# Shaping an antibody against a DUF2218 protein

Our target was a DUF2218 domain-containing protein from Micrococcaceae. The site lay mostly on helices, with neighbouring strand and loop residues, and the binder was an antibody Fv. Every structure and outcome here was computed, and none was measured.

Target sequence: MYTASAIVPTETAKRYSKQLAAHLGRRAEIRLEPDGERIVLSSGSCLLLSRADALELRAESDTEEGLERTKHVTGSHLERFGQRYGLVVQWAQP

Starting antibody: VH: EVQLQQSGAELVKPGASVKLSCTSSGFTDPSYSVQWVKQRPEEGLEWIGRILVYYGSTKYDPKFQGKATITVDTSSNTAYLQLNSLTSEDTALYYCTRGYFGFVSAFEYWGQGTLVTVSA VL: DIQMTQSPASLSASVGETVTITCRASGNIRNYLSWFQQKQGKSPQLLVYSASRLEDGVPSRFSGSGSGTQYSLKINSLQPEDFGTYYCQHANDDSATFGGGTKLEIK

Predicted starting complex, target first:
């Protein structure tokens, strides 16, 4: 299992999380988990965790290529939603 | 609104090559792929291959390995399908499609098709 | 590689009838299955994805179902505009396979 995470500073984490899940959920399964919503893609999955001052993304996949695709799909869509405010998703691996 | 415009019909001789184009407009999704699909007259659909545009990486159905080459020019939002060593079996309608990679279906938007006729 | 067997190859029906088209995969495809409609002289159009989810703008008389290796497309109350050819497809980011197609003709 390959993993990566991103902490995206924002005061509107719940709004972005809802927007991302609604948009991607047109094509992907959205799974409710105790800590947040998980976007399930064919390449992997990404858990969305809302904090008061940030949106956390936790991506995972069985393959390195799948992890890269999952990071790109979720991160680039979130960046597009936050484009007016210069929102940037920077991924880190544990 | 996404629209895919394919190049015009081709009439070519056996042994030649042809390069078909597919230009998109209105497509703003950062996570997309381009697929190519073959349909011979009165027959079904065959997947040729795809390119993941962001990565520039290609995959092909084994039947088309060596026959087809898929490329993309991101500055013009144009994808290409090159077909080599044409025979009568290559006479077909060729579709481009676009959709999201990482999802269950990447075949959301279809071009109008380009007819390639291989005739002696 | 996954092979898709679609049946029937052709089907005649009257306006107002209900028809079902089936598609069998050679292995478990975990609902990574789509249905396409192709009218004469036109490009294919996506109807159903993820086995059972309707694409936007598709009438509710279309429905997809199934799991594992067995999948179906059902068309209730056929309309004149529903005649054409239908294809199932299994696909992921790396490959795709179409079923052989079902030509739906007016009786």
């Amino acid at each position: 299992m390959y993993t990566a995470s991103a902490i995206v500073p924002t005061e509107t984490a719940k709004r972005y999380s809802k927007q991302l899940a609604a948009h991607l959920g047109r094509r992907a399964e959205i799974r409710l988990e105790p800590d947040g919503e998980r976007i399930v893609l064919s390449s992997g999955s990404c858990l969305l965790l809302s904090r008061a001052d940030a949106l956390e993304l936790r991506a995972e996949s069985d393959t390195e290529e799948g992890l890269e695709r999952t990071k790109h799909v979720t991160g680039s869509h979130l960046e597009r939603f936050g484009q007016r405010y210069g929102l940037v998703v920077q991924w880190a691996q544990p | 609104e996404v629209q895919l415009q394919q190049s015009g019909a081709e009439l070519v001789k056996p042994g030649a090559s042809v390069k078909l184009s597919c230009t998109s407009s209105g497509f703003t999704d950062p996570s997309y792929s381009v697929q190519w699909v073959k349909q011979r007259p009165e027959e079904g659909l065959e997947w040729i291959g795809r390119i993941l545009v962001y990565y520039g990486s290609t995959k092909y159905d084994p039947k088309f390995q060596g026959k087809a080459t898929i490329t993309v020019d991101t500055s013009s939002n144009t994808a290409y399908l090159q077909l080599n060593s044409l025979t009568s079996e290559d006479t077909a309608l060729y579709y481009c499609t676009r959709g999201y990679f990482g999802f269950v279906s990447a075949f959301e938007y279809w071009g109008q098709g380009t007819l390639v006729t291989v005739s002696a | 590689d996954i092979q898709m067997t679609q049946s029937p190859a052709s089907l005649s029906a009257s306006v107002g009838e209900t028809v079902t088209i089936t598609c069998r995969a050679s292995g478990n495809i975990r609902n990574y299955l789509s249905w396409f409609q192709q009218k004469q002289g036109k490009s294919p159009q996506l109807l159903v994805y993820s086995a059972s989810r309707l694409e936007d703008g598709v009438p509710s008389r279309f429905s997809g179902s199934g799991s594992g290796t067995q999948y179906s497309l059902k068309i209730n109350s056929l309309q004149p505009e529903d005649f054409g050819t239908y294809y199932c497809q299994h696909a992921n980011d790396d490959s795709a396979t179409f079923g052989g197609g079902t030509k739906l003709e007016i009786k």

Numbering runs sequentially along each chain, without an antibody numbering scheme.

## The heavy-chain CDR3 loop

We began with heavy-chain Y100E, and the complex was predicted to be tighter than with the starting design. Tyr100 had made no steady contact, whereas glutamate hydrogen-bonded to target His77. An acid probably suited this histidine- and arginine-rich surface. The variant became the current lead.

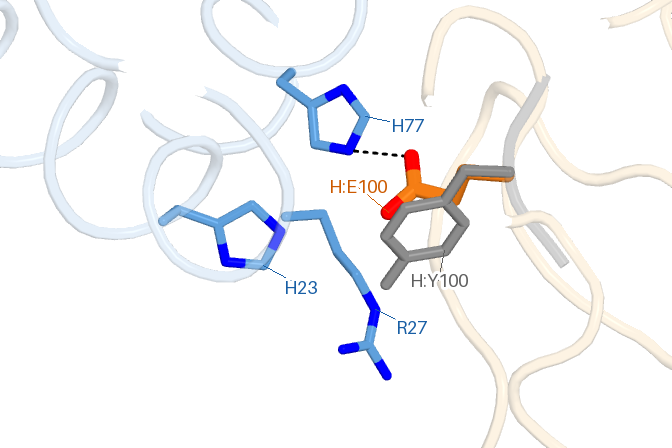
Heavy-chain Y100E near target His23, Arg27 and His77, with the old side chain gray, the new one orange and target residues blue. Dashes in these pictures mark polar contacts in a single prediction; only those that persist from model to model count as bonds in the text.

In round two, after heavy-chain F101Y, predicted binding remained comparable. The ring still lay against target Arg69 and Val73, and its packing on His72 became a hydrogen bond. Heavy-chain Pro30 and Tyr55 lost hydrogen bonds, perhaps cancelling that gain. The lead kept phenylalanine.

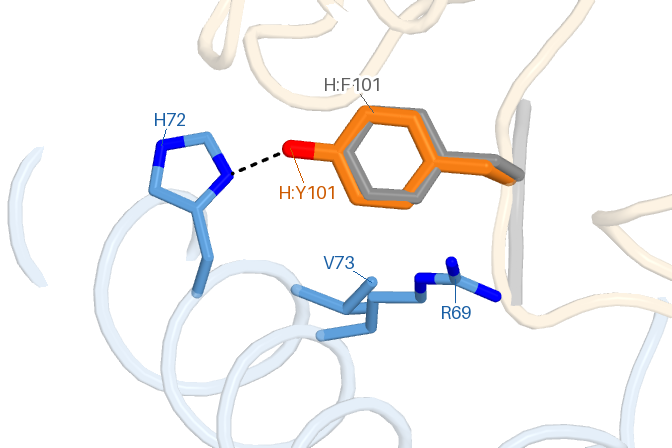
Heavy-chain F101Y beside target Arg69, His72 and Val73.

With heavy-chain E108Q in round three, the binder likely ranked far below the current lead. Glu108 had rested against target Arg27 in a salt bridge. The variant could not be placed reliably, but glutamine is similar in size and neutral, which suggested that the charge mattered.

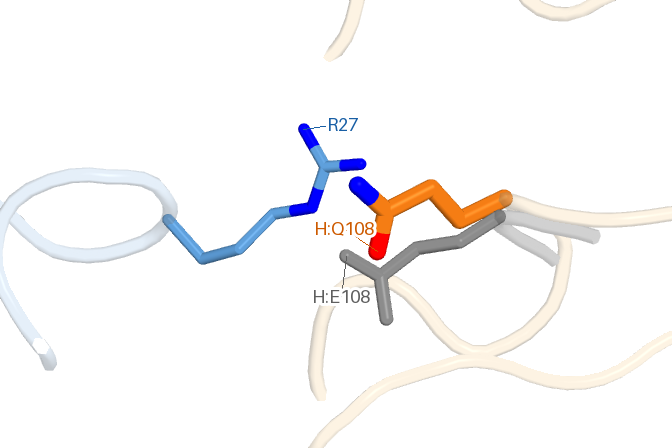
Heavy-chain E108Q, overlaid on the earlier pose, with target Arg27.

## The loops facing the target's Arg69 helix

Round four combined heavy-chain P30I/Y54I with light-chain D93E, which on this prediction would make binding much weaker. Heavy-chain Pro30 had touched target Ser76 and His77 and hydrogen-bonded through its backbone to His72, where heavy-chain Tyr54 also packed. Light-chain Asp93 had paired with target Arg69. A rigid residue and a ring were removed while an acid was lengthened, and with no dependable structure, we could not divide the blame.

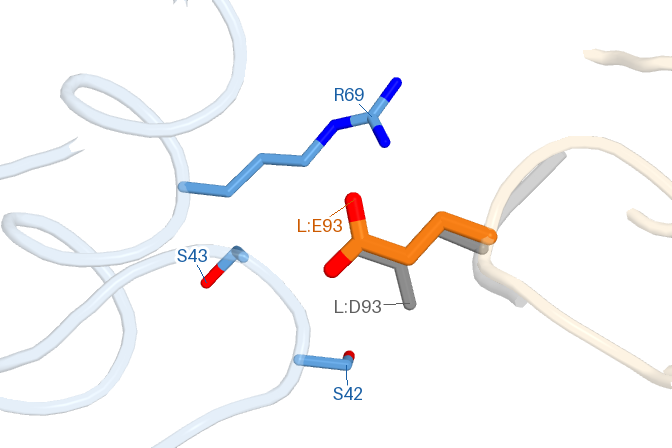
Light-chain D93E, overlaid on the earlier pose, with target Ser42, Ser43 and Arg69.

In round five, heavy-chain P30I/S31D/R50L gave a complex predicted to be much looser than the lead's. Ile30 lost proline's contacts and only grazed target Arg80, while Asp31 exchanged serine's contact with target Val73 for a hydrogen bond to His72. Leu50 removed a positive charge near target Arg69 but found no partner. Heavy-chain Glu100 also lost its bond to target His77. Any relief of repulsion was apparently outweighed.

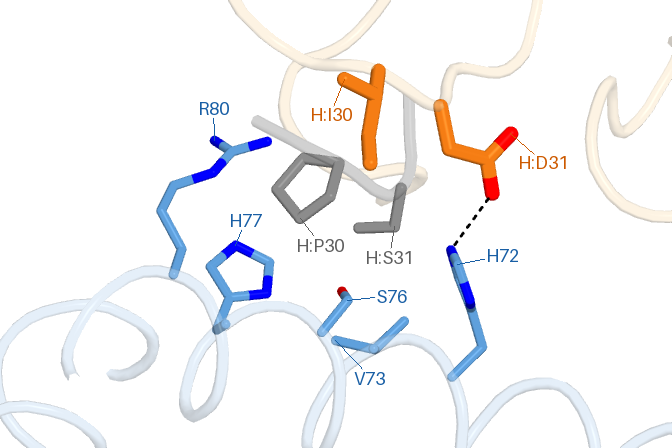
Heavy-chain P30I/S31D with target His72, Val73, Ser76, His77 and Arg80.

After light-chain Y49K/D93E/D94H in round six, modelled binding deteriorated sharply. Framework Tyr49 had packed against target Arg27 and hydrogen-bonded to the backbone of Arg26, and both aspartates had formed salt bridges with target Arg69. No trustworthy arrangement emerged. Adding a lysine and removing an acid near arginines plausibly hurt, though neither change was tested alone.

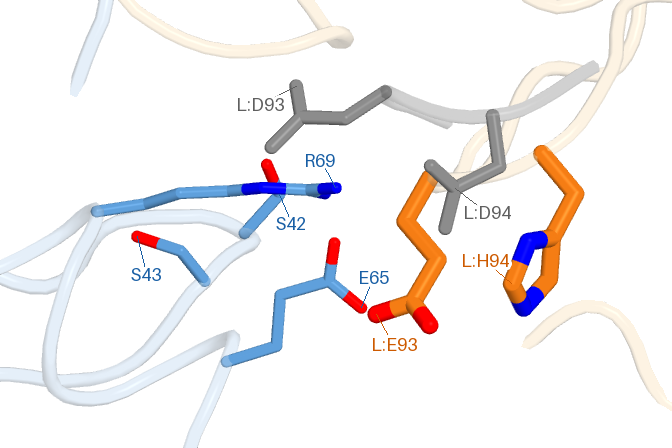
Light-chain D93E/D94H, overlaid on the earlier pose, with target Ser42, Ser43, Glu65 and Arg69.

With heavy-chain S31L in round seven, the binder likely fell far below the current lead. The small serine had sat against target Val73. Leucine's branched shape may have fitted poorly, but the variant's placement was too uncertain to tell.

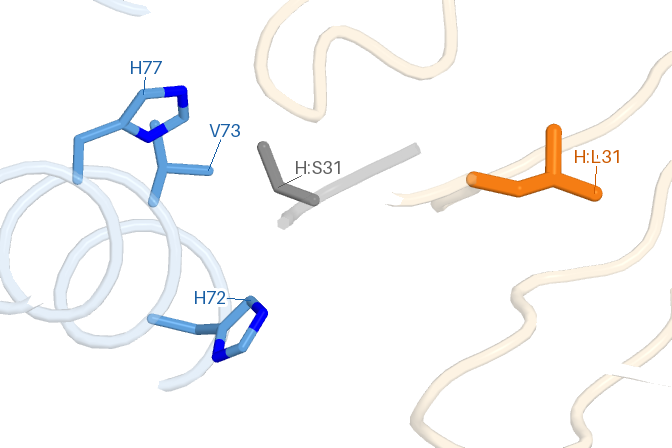
Heavy-chain S31L, overlaid on the earlier pose, with target His72, Val73 and His77.

Round eight brought heavy-chain Y55F, which was predicted to make binding stronger. Tyrosine had packed against target Glu68 and hydrogen-bonded to its side chain and backbone. Phenylalanine gave up those bonds and lay across target Glu68, Arg69 and His72, so broader packing seemed to compensate in this setting. The replacement joined Y100E in the current lead.

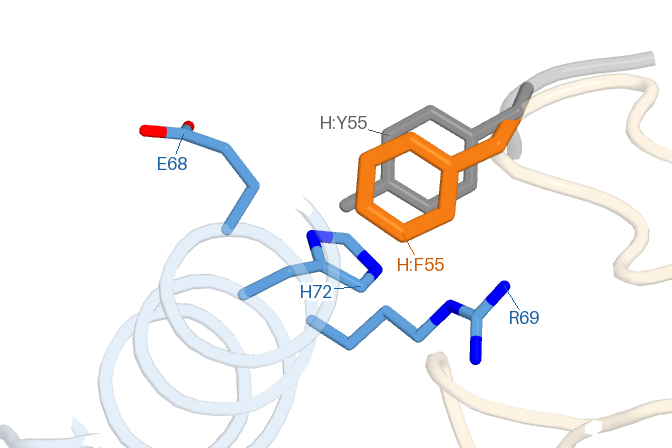
Heavy-chain Y55F beside target Glu68, Arg69 and His72.

Round nine combined heavy-chain S31F/F55Y with light-chain Y32F, and the complex was predicted to be tighter than the lead's. Heavy-chain Ser31 had by then been hydrogen-bonding to target His72 and Ser76; phenylalanine instead covered Ser76, His77 and Arg80. Flat rings often pack well against histidine and arginine. The restored heavy-chain Tyr55 touched only target His72, while light-chain Phe32 kept target Ser42 and added the hydrophobic Leu41.

Elsewhere, heavy-chain Lys59 gained a salt bridge to target Glu65, though it also approached the like-charged Arg69, and light-chain Arg30 bonded to the backbone of target Ser42. This round alone could not assign credit. All three replacements were carried into the current lead.

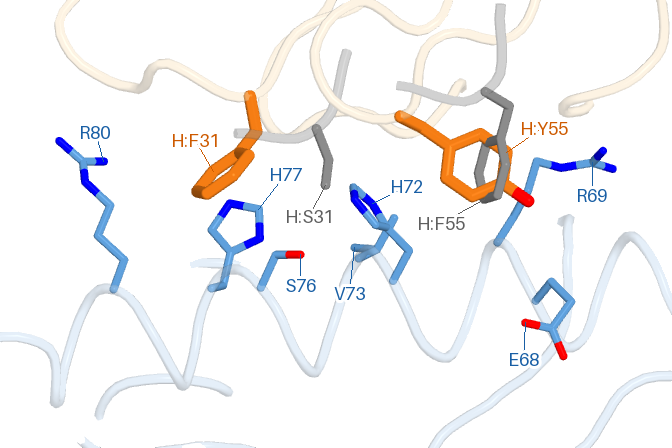
Heavy-chain S31F/F55Y with target Glu68, Arg69, His72, Ser76, His77 and Arg80.

## The heavy-chain loops across the helices

After heavy-chain S105P in round ten, computed binding deteriorated greatly. Serine had only brushed target Arg27, and proline merely brushed Ser42. However, heavy-chain Leu52 lost its packing on target Arg69, as did heavy-chain Phe103 on target Leu41. Proline's constrained backbone may have reshaped the loop and disturbed its neighbours.

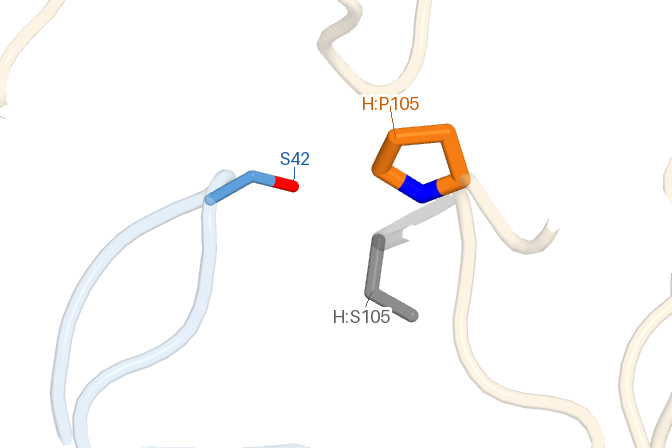
Heavy-chain S105P near target Ser42, with the old binder overlaid on the new pose.

With heavy-chain F101V in round eleven, the binder likely ranked far below the current lead. Notice that Phe101 had changed partners since the early rounds and now nestled against target His23, Leu24, Arg26 and Arg27. Valine made only glancing contact with target Val73, and heavy-chain Asp29 lost its bonds to target His23 and His77. Valine was probably too short to stand in for the ring.

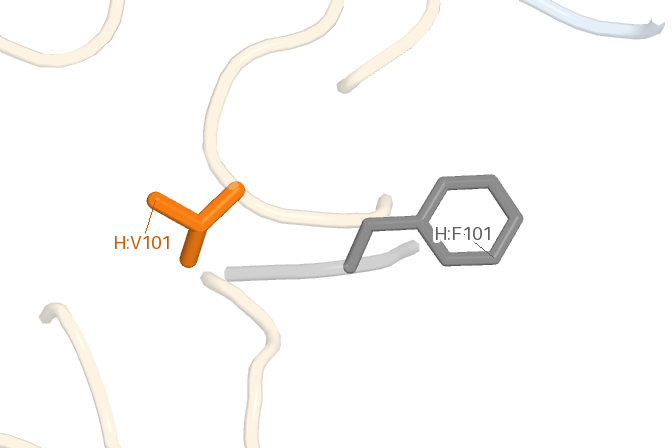
Heavy-chain F101V, with the old binder overlaid on the new pose.

Round twelve was the reversal heavy-chain F31S, which on this prediction would make binding much weaker. Packing against target Ser76, His77 and Arg80 gave way to faint contacts with His72, Val73 and His77. Heavy-chain Pro30 recovered its earlier contacts, but that did not make up the loss. This single change isolated Phe31 as an important part of the round-nine lead. Given leucine's earlier result, ring shape probably mattered more than hydrophobicity alone.

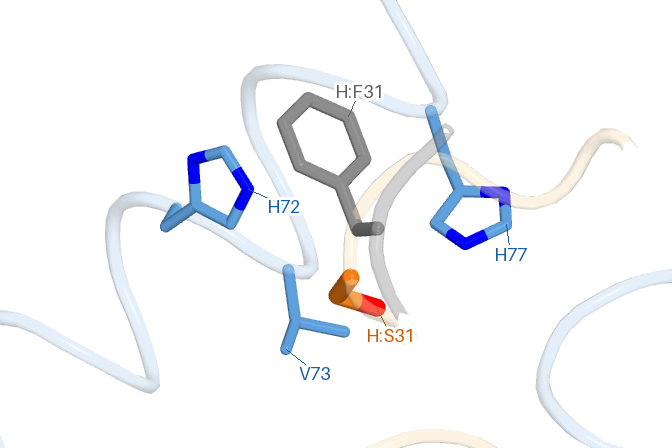
Heavy-chain F31S near target His72, Val73 and His77, with the old binder overlaid on the new pose.

In round thirteen, heavy-chain Y55F returned, and the complex was predicted to be about as tight as the lead's. Phenylalanine kept the contact with target His72 and added Arg69, without reaching Glu68 as it had in round eight. Its earlier advantage apparently depended on the surroundings, and tyrosine stayed.

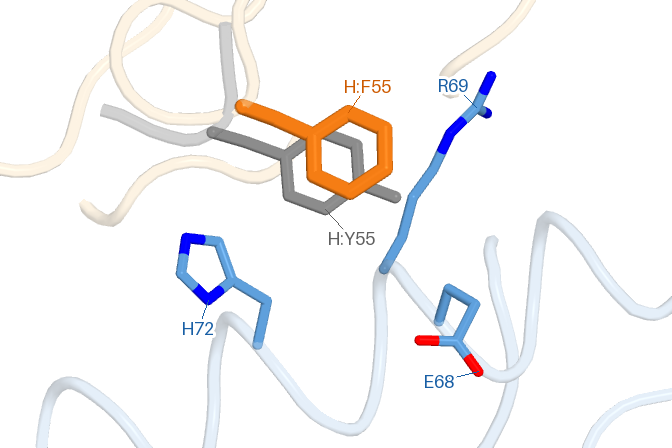
Heavy-chain Y55F with target Glu68, Arg69 and His72.

## The light-chain loops and the heavy-chain CDR3

After light-chain A91G in round fourteen, predicted binding deteriorated severely. Ala91 had no steady target contact and the variant had no reliable placement, so contacts did not explain the result. Glycine may have made the loop too flexible.

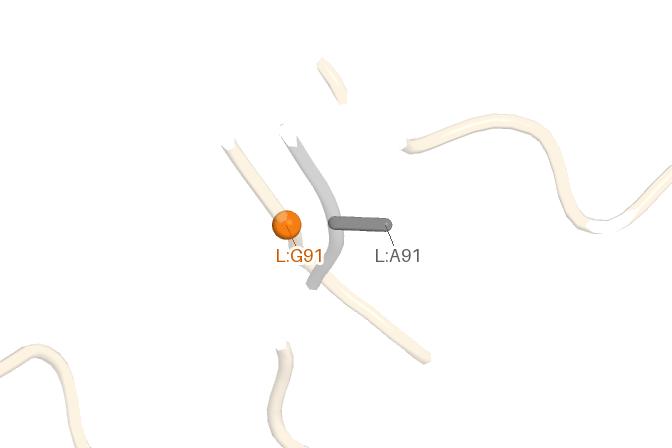
Light-chain A91G in close-up.

With heavy-chain Y109D in round fifteen, the binder likely stood far below the current lead. Tyrosine had only skimmed target Arg27, too little to explain the loss, and the variant's position was unresolved. Perhaps the ring supported the base of the loop in a way that a small acid could not.

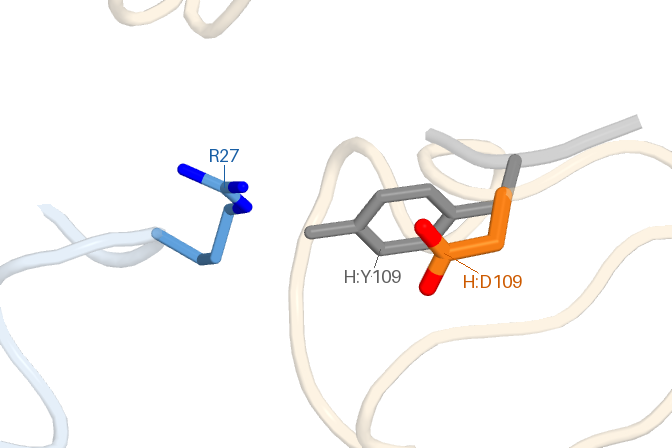
Heavy-chain Y109D near target Arg27.

Round sixteen introduced light-chain R30K, which was expected to make binding much weaker. Arginine had hydrogen-bonded to the backbone of target Ser42; lysine instead formed a salt bridge with target Asp62. Light-chain Asp93 gained a bond to target Ser42, but heavy-chain Lys59 lost target Glu65 and light-chain Phe32 lost target Leu41. Keeping the charge was not enough, possibly because the new pairing shifted the antibody.

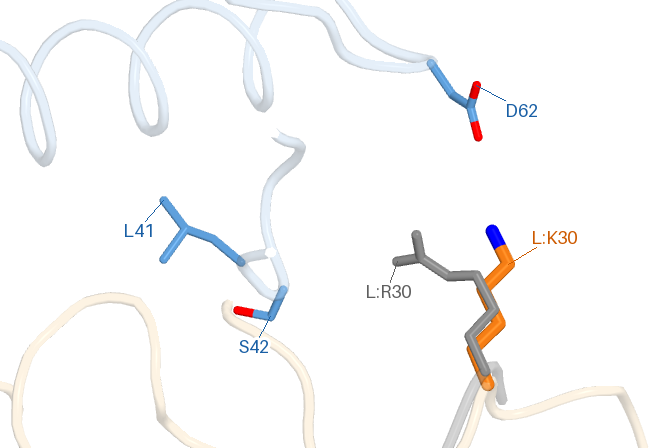
Light-chain R30K with target Leu41, Ser42 and Asp62.

In round seventeen, heavy-chain F101Y gave a complex predicted to be far looser than the lead's. The same replacement had been tolerated when the ring faced target His72. Among target His23, Leu24, Arg26 and Arg27, the extra hydroxyl may have lacked room or a partner, although no reliable structure was available to show this.

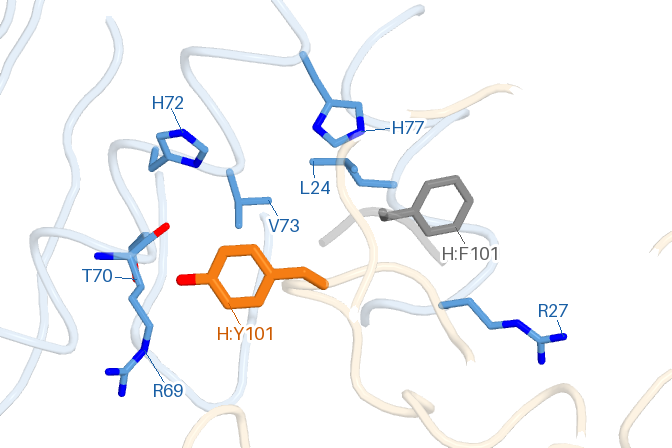
Heavy-chain F101Y, overlaid on the earlier pose, with target Leu24, Arg27, Arg69, His72, Val73 and His77.

## The whole interface

The best design overall came from round nine. It differed from the start by heavy-chain S31F/Y100E and light-chain Y32F. It was predicted to bind far better than the starting antibody, with moderate confidence in its modelled interface.

Final antibody: VH: EVQLQQSGAELVKPGASVKLSCTSSGFTDPFYSVQWVKQRPEEGLEWIGRILVYYGSTKYDPKFQGKATITVDTSSNTAYLQLNSLTSEDTALYYCTRGEFGFVSAFEYWGQGTLVTVSA VL: DIQMTQSPASLSASVGETVTITCRASGNIRNFLSWFQQKQGKSPQLLVYSASRLEDGVPSRFSGSGSGTQYSLKINSLQPEDFGTYYCQHANDDSATFGGGTKLEIK

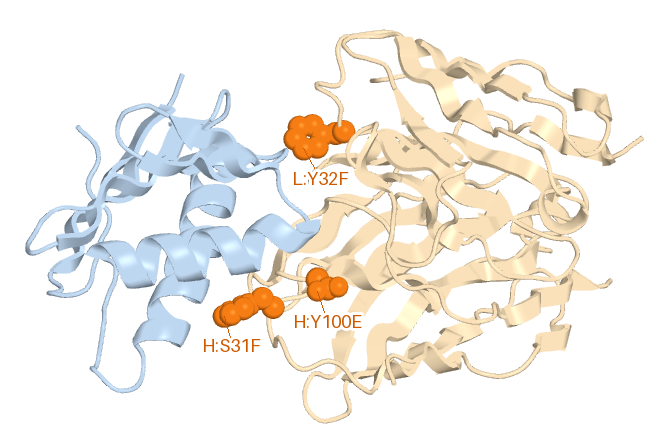
The final complex, with the target pale blue, the binder pale orange and side chains that differ from the start as orange spheres.

So what did this target want? The predictions favored acids facing its arginines. Heavy-chain Glu100 ended up paired with target Arg26 and Arg27, heavy-chain Glu108 and light-chain Glu55 with target Arg27, and light-chain Asp94 with target Arg69.

They also favored phenylalanine at heavy-chain 31, against target Ser76, His77 and Arg80, and at heavy-chain 101, against the helix bearing target His23 and Leu24. Heavy-chain Phe103 and light-chain Phe32 and Tyr49 added aromatic packing, though their separate contributions were untested. Heavy-chain 55 accepted tyrosine or phenylalanine, while light-chain 30 did better with arginine than lysine.

The predictions argued against neutralizing heavy-chain Glu108, putting leucine or serine at heavy-chain 31, and shrinking heavy-chain Phe101 or giving it a hydroxyl in its final setting. They also favored preserving heavy-chain Ser105 and Tyr109 and light-chain Ala91, where the replacements tried were costly even though the original residues made little or no contact with the target.